# Nanobody substitutions against a bacterial oxidoreductase subunit

The target was the FAD-binding subunit of a putative bacterial oxidoreductase.

Target sequence: MALPAGPMIALTAALDGTCLLRRPDGGERRLPVTEFILGPQRTALASGEILRGIDIPASALRRRTAFRRITLSPEGRSGALVIGTRDRAGAFALTVTASTPRPVQLPFAAVPTAAALQQAIAAAIPEDGWYDDVHGAPDWRRHVTGRLAEEIREELAR

Starting nanobody, numbered sequentially: QVQLQESGGGLVQPGGSLRLSCAASGFTSSIFAVGWFRQAPGKEREFVAASLVDGSFANYADSVKGRFTISTDNAKNTVYLQMNSLNSGDTAVYYCAAMEGGFYSLIRARYYNYWGQGTQVTVSS

Nothing was measured: all structures and outcomes here are computational predictions.

## Trial 1: F32->V + L52->E

Binder F32 in CDR1 rested against target I70, R147 and L148, while L52 in CDR2 grazed V144 and R147. Benchmarked against the starting design, the first parent sequence, this variant ranked far lower for predicted binding and was dropped. It could not be placed reliably. A smaller side chain and a new charge may both have suited this largely hydrophobic patch poorly.

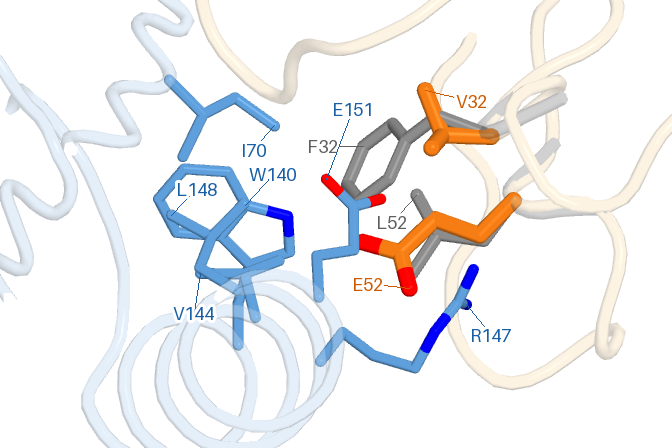
F32->V + L52->E overlaid on the parent pose near target I70, V144, R147 and L148, with old side chains gray, new ones orange and target residues blue. The close-ups each come from a single predicted structure, whose polar contacts are dashed; the description keeps to bonds found in a majority of the models.

## Trial 2: F57->D + Y104->N

Binder F57 in CDR2 contacted target D139, W140 and H143. Y104 in CDR3 lay against target I70, L148 and E151, hydrogen-bonded to E151, and paired backbones with R69 and T71. Predicted affinity fell far below the parent's, and the variant was discarded. Its pose was uncertain, plausibly because both rings were lost and an acid was introduced near D139.

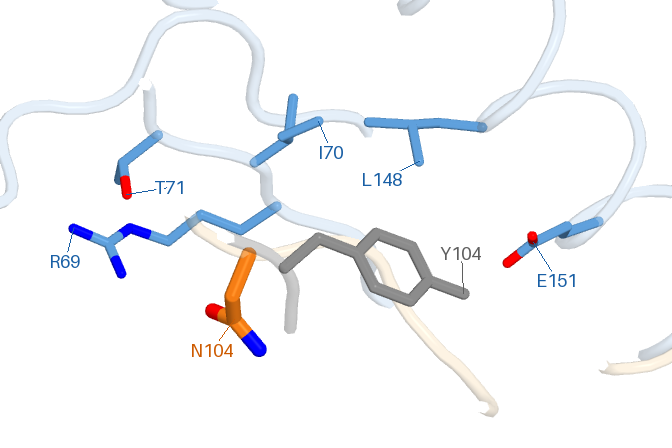
Y104->N overlaid on the parent pose near target I70, L148 and E151.

## Trial 3: V53->L + F103->G

Binder V53 in CDR2 brushed target R147, and F103 in CDR3 leaned on target F67. The change seemed to hurt predicted binding badly and was not kept. No dependable pose emerged. Glycine may have removed packing and loosened the loop, though leucine could also have contributed.

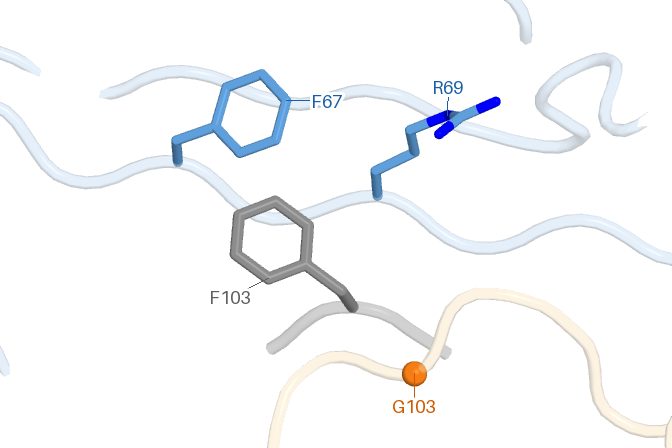
F103->G near target F67 and R69.

## Trial 4: F103->E + Y104->E

These neighboring binder rings covered target F67 and the I70/L148 patch, respectively. With both substitutions, modelled binding was greatly weakened, so the parent stayed. The placement was unreliable; E104 would have put a negative charge beside hydrophobic residues and target E151.

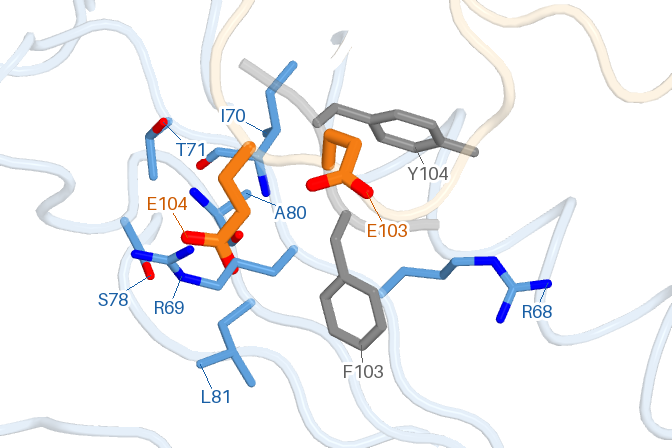
F103->E + Y104->E overlaid on the parent pose near target R68, R69 and I70.

## Trial 5: Y104->R + Y111->T

Binder Y104 hydrogen-bonded to target E151, while Y111 in CDR3 only skimmed target R69. The variant ranked far below the parent for predicted binding and was set aside. It had no trustworthy pose. Arginine could in principle pair with E151, but probably replaced the ring's packing poorly.

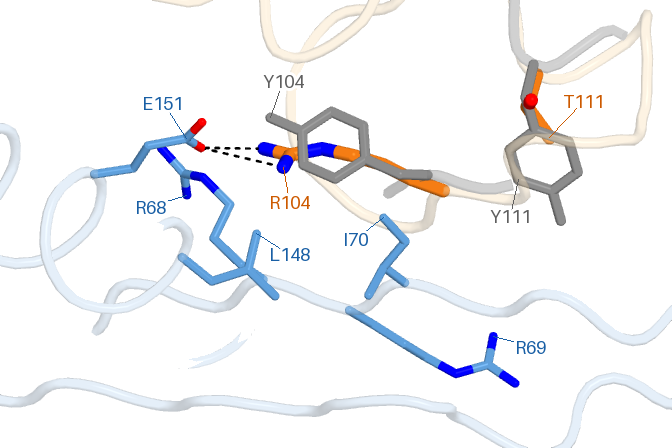
Y104->R + Y111->T near target R69, I70, L148 and E151.

## Trial 6: Y104->S + L106->I

Binder Y104 spanned target I70 and L148, and L106 in CDR3 touched target L72. Computed affinity stood far below the parent's, and the pair was dropped. The binding geometry was unresolved. Shrinking tyrosine to serine was a likelier cause than the conservative isoleucine.

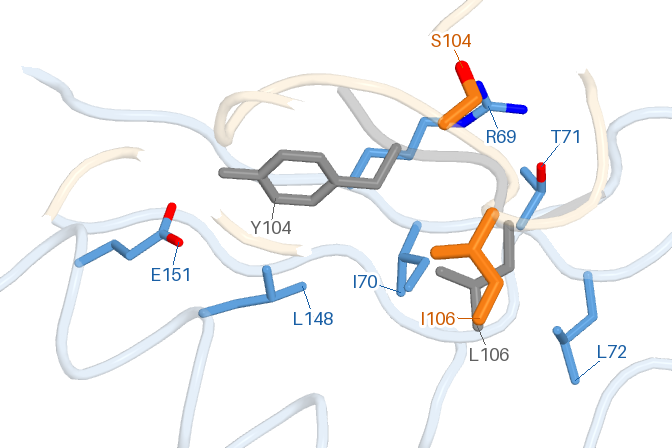
Y104->S + L106->I overlaid on the parent pose near target I70, L72 and L148.

## Trial 7: G102->R + F103->E

Binder G102 in CDR3 made a backbone hydrogen bond with target R69, and F103 contacted target F67. The change seemed to help predicted binding, and the variant became the parent sequence.

R102 kept the backbone bond, lay along target F67 and R68 despite R68's like charge, and formed a salt bridge with E155. E103 still touched F67 and added a salt bridge with R69. Binder G101 gained a backbone hydrogen bond to R68, while S105 lost its bond to T71 and L106 its contact with L72. Charge pairing probably outweighed these losses. The tolerance of E103 here also pointed to Y104->E as the problem in trial 4.

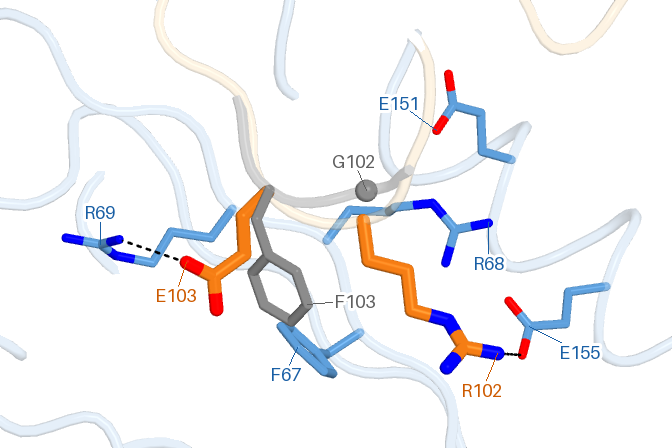
G102->R + F103->E near target F67, R68, R69 and E155.

## Trial 8: R102->N + Y104->D

Binder R102 paired with target E155, and Y104 with E151. When the substitutions were introduced, predicted binding weakened sharply, and neither was retained. No clear pose was found. Asparagine could not form the salt bridge, and aspartate may have repelled E151.

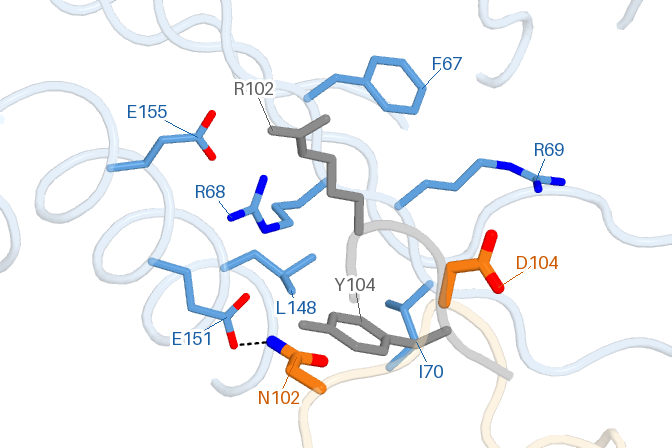
R102->N + Y104->D near target R68, E151 and E155.

## Trial 9: Y104->Q + I107->T

Binder Y104 sat against target I70 and L148, and I107 in CDR3 against target S73 and P74. This variant ranked far lower than the parent for modelled binding and was discarded. Its placement was doubtful. Glutamine can hydrogen-bond, but both replacements offered less hydrophobic surface.

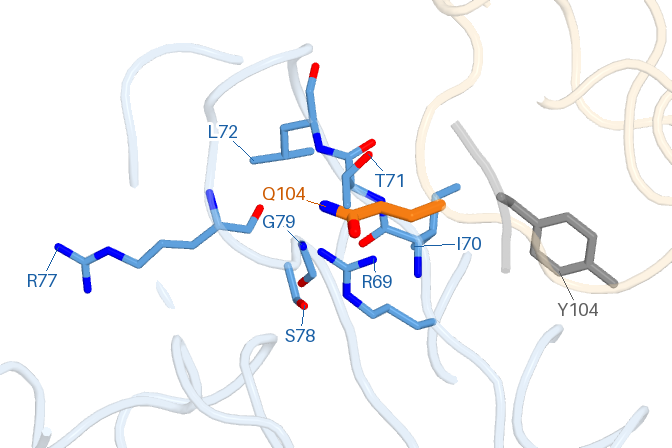
Y104->Q overlaid on the parent pose near target R69, I70 and T71.

## Trial 10: G101->T + E103->Q

Binder G101 bonded through its backbone to target R68, while E103 touched F67 and paired with R69. Predicted affinity dropped far below that of the parent, which was kept. The complex was poorly defined. Glutamine removed the charge facing R69, and threonine may have restricted a backbone shape that glycine allowed.

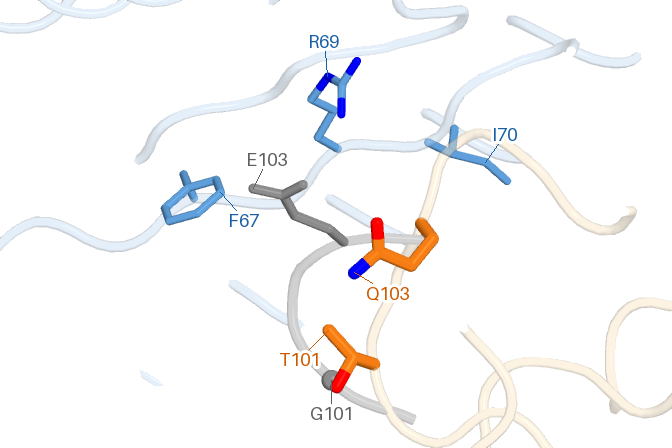
G101->T + E103->Q overlaid on the parent pose near target F67 and R69.

## Trial 11: R102->P + S105->T

Binder R102 engaged target F67, R68, R69 and E155, while S105 in CDR3 lightly touched T71. The change seemed very harmful to predicted binding and was not carried forward.

P102 retained only the backbone bond with R69. T105 hydrogen-bonded to T71 and contacted S73 and P74, and binder F32 gained contact with R147. However, binder G101 lost its bond to R68, and F57 lost D139 and H143. The gains apparently could not offset these losses and the missing arginine.

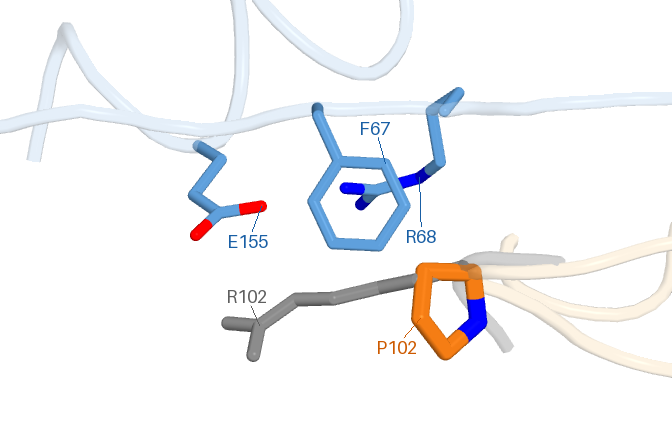
R102->P near target F67, R68 and E155.

## Trial 12: L52->Y + Y111->T

Binder L52 grazed target H143 and V144, and Y111 had no persistent target contact. With this pair, computed binding was much weaker, and the parent remained.

Y52 hydrogen-bonded to target W140 and pressed against H143 and V144, while T111 made no lasting contact. Binder F57 lost D139 and H143, so the larger residue may have displaced a useful neighbor. An indirect effect of T111 remained possible.

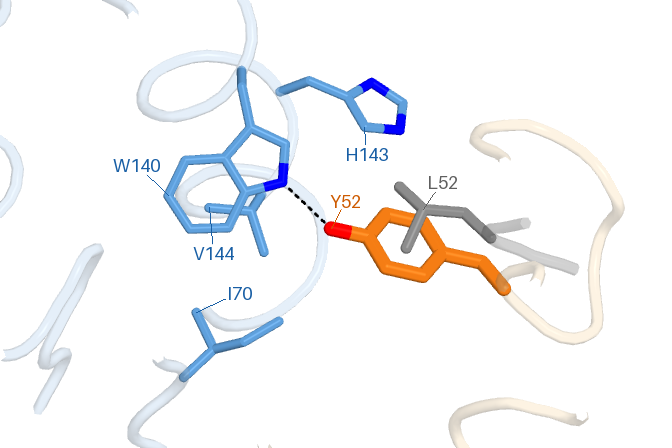
L52->Y near target W140, H143 and V144.

## Trial 13: G101->E + Y104->R

Binder G101 bonded to target R68, and Y104 covered I70, L148 and E151. Against the parent, the variant ranked far lower for predicted binding and was dropped. It could not be positioned with confidence. Charges nominally complementary to R68 and E151 apparently did not replace glycine's flexibility and tyrosine's ring.

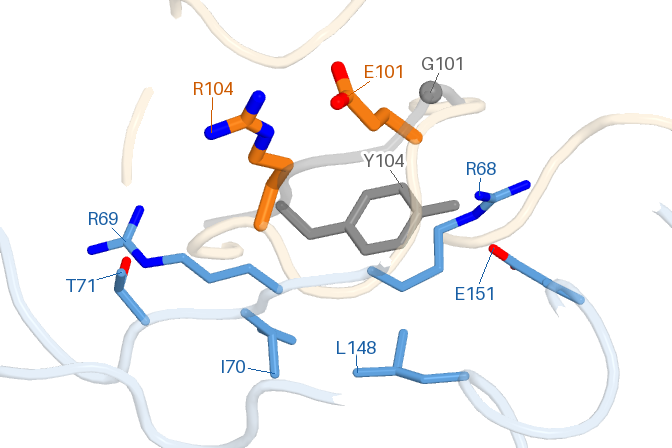
G101->E + Y104->R overlaid on the parent pose near target R68, I70 and E151.

## Trial 14: L52->I + Y104->D

Binder L52 lay at the edge of target H143 and V144, and Y104 hydrogen-bonded to E151. Expected affinity stood far below the parent's, so the variant was set aside. Its pose was unreliable. With so mild a change at 52, aspartate was the likelier cause.

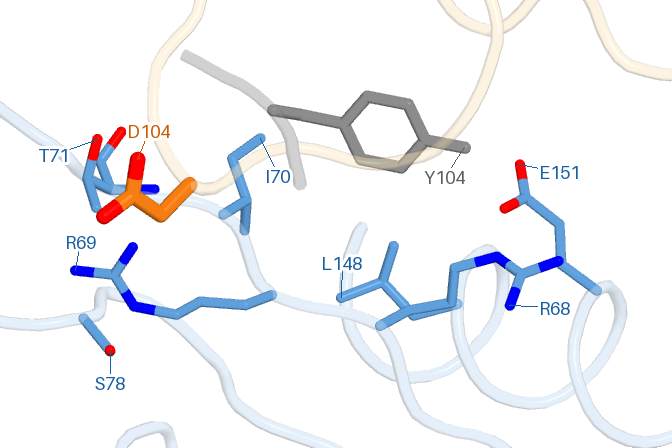
Y104->D overlaid on the parent pose near target I70, L148 and E151.

## Trial 15: I107->L + R110->E

Binder I107 contacted target S73 and P74, while R110 in CDR3 had no stable partner. The change seemed to help modelled binding, giving a new parent sequence.

L107 settled against target L72, binder S105 regained its bond to T71, and F32 gained contact with R147. Leucine may have seated the loop better. E110 stayed off the target, so contacts did not explain any contribution it made.

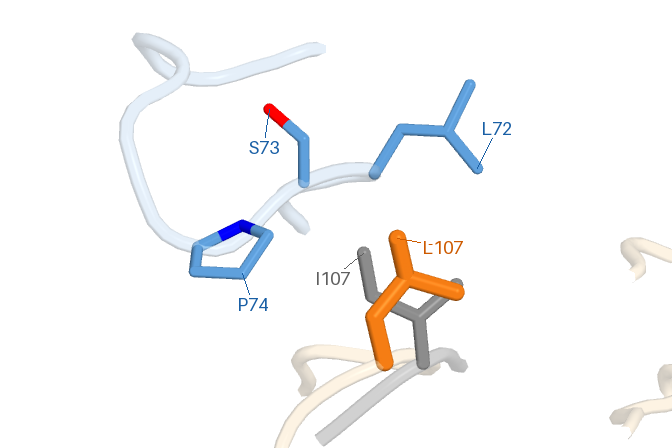
I107->L near target L72, S73 and P74.

## Trial 16: S56->K + R108->G

Binder S56 in CDR2 touched and hydrogen-bonded to target H143, and R108 in CDR3 rested on target P74. With these substitutions, predicted binding improved, and the variant became the parent sequence.

K56 contacted H143 without the hydrogen bond, and G108 only brushed P74. Binder S105 gained hydrogen bonds to the backbone of target L72 and S73, plus contact with P74. Glycine may have let CDR3 settle closer, although neither substitution was tested alone.

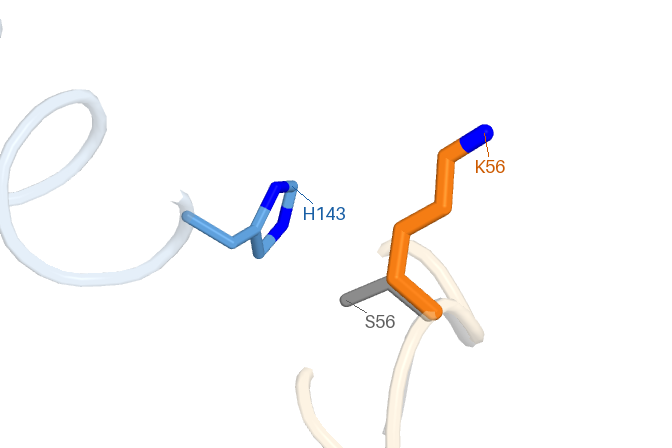
S56->K near target H143.

## Trial 17: Y104->M + L106->R

Binder Y104 retained its contacts with target I70, L148 and E151. L106 now lay against target I70 and W140 and paired backbones with T71 and L72. The variant ranked far below the parent for predicted binding and was discarded. No convincing pose resulted. Methionine lacked the ring and hydroxyl, while arginine brought charge to a hydrophobic site.

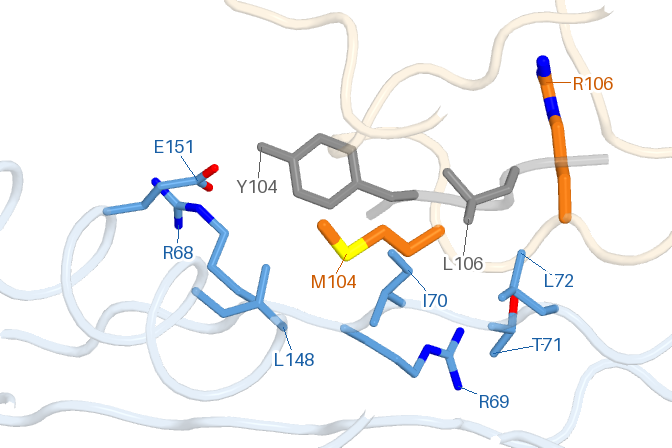
Y104->M + L106->R near target I70, L72, L148 and E151.

## The final design and what the predictions favored

The best design came from trial 16 and carried S56->K + G102->R + F103->E + I107->L + R108->G + R110->E. It ranked far above the start for predicted binding, with a confidently modelled interface.

Final sequence: QVQLQESGGGLVQPGGSLRLSCAASGFTSSIFAVGWFRQAPGKEREFVAASLVDGKFANYADSVKGRFTISTDNAKNTVYLQMNSLNSGDTAVYYCAAMEGREYSLLGAEYYNYWGQGTQVTVSS

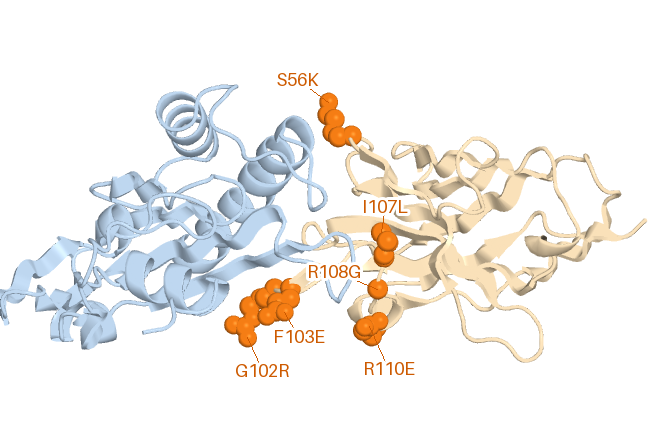
The final complex, with the target pale blue, the binder pale orange and substituted side chains as orange spheres.

The predictions favored a CDR3 whose backbone paired with the target strand and loop from R69 to L72. Binder Y104 appeared central, setting its ring against target I70 and L148 and hydrogen-bonding to E151. Every replacement fared far worse, although each accompanied another substitution and none was aromatic.

Around it, the models favored binder R102 along target F67 and R68, with acidic E103 facing R69; R102's salt bridge to E155 did not persist in the final model. A small polar S105 suited target T71 to P74, and leucines at 106 and 107 suited I70/W140 and L72. On the helical surface, the favored design kept aromatic F32 against target I70 and L148, aromatic F57 against D139, W140 and H143, and acidic D54 opposite R147.

With the caveat that all substitutions came in pairs, the predictions argued against replacing binder G101, putting proline at 102, enlarging 52, removing the charge at 103, or giving up the rings at 32, 57 and especially 104.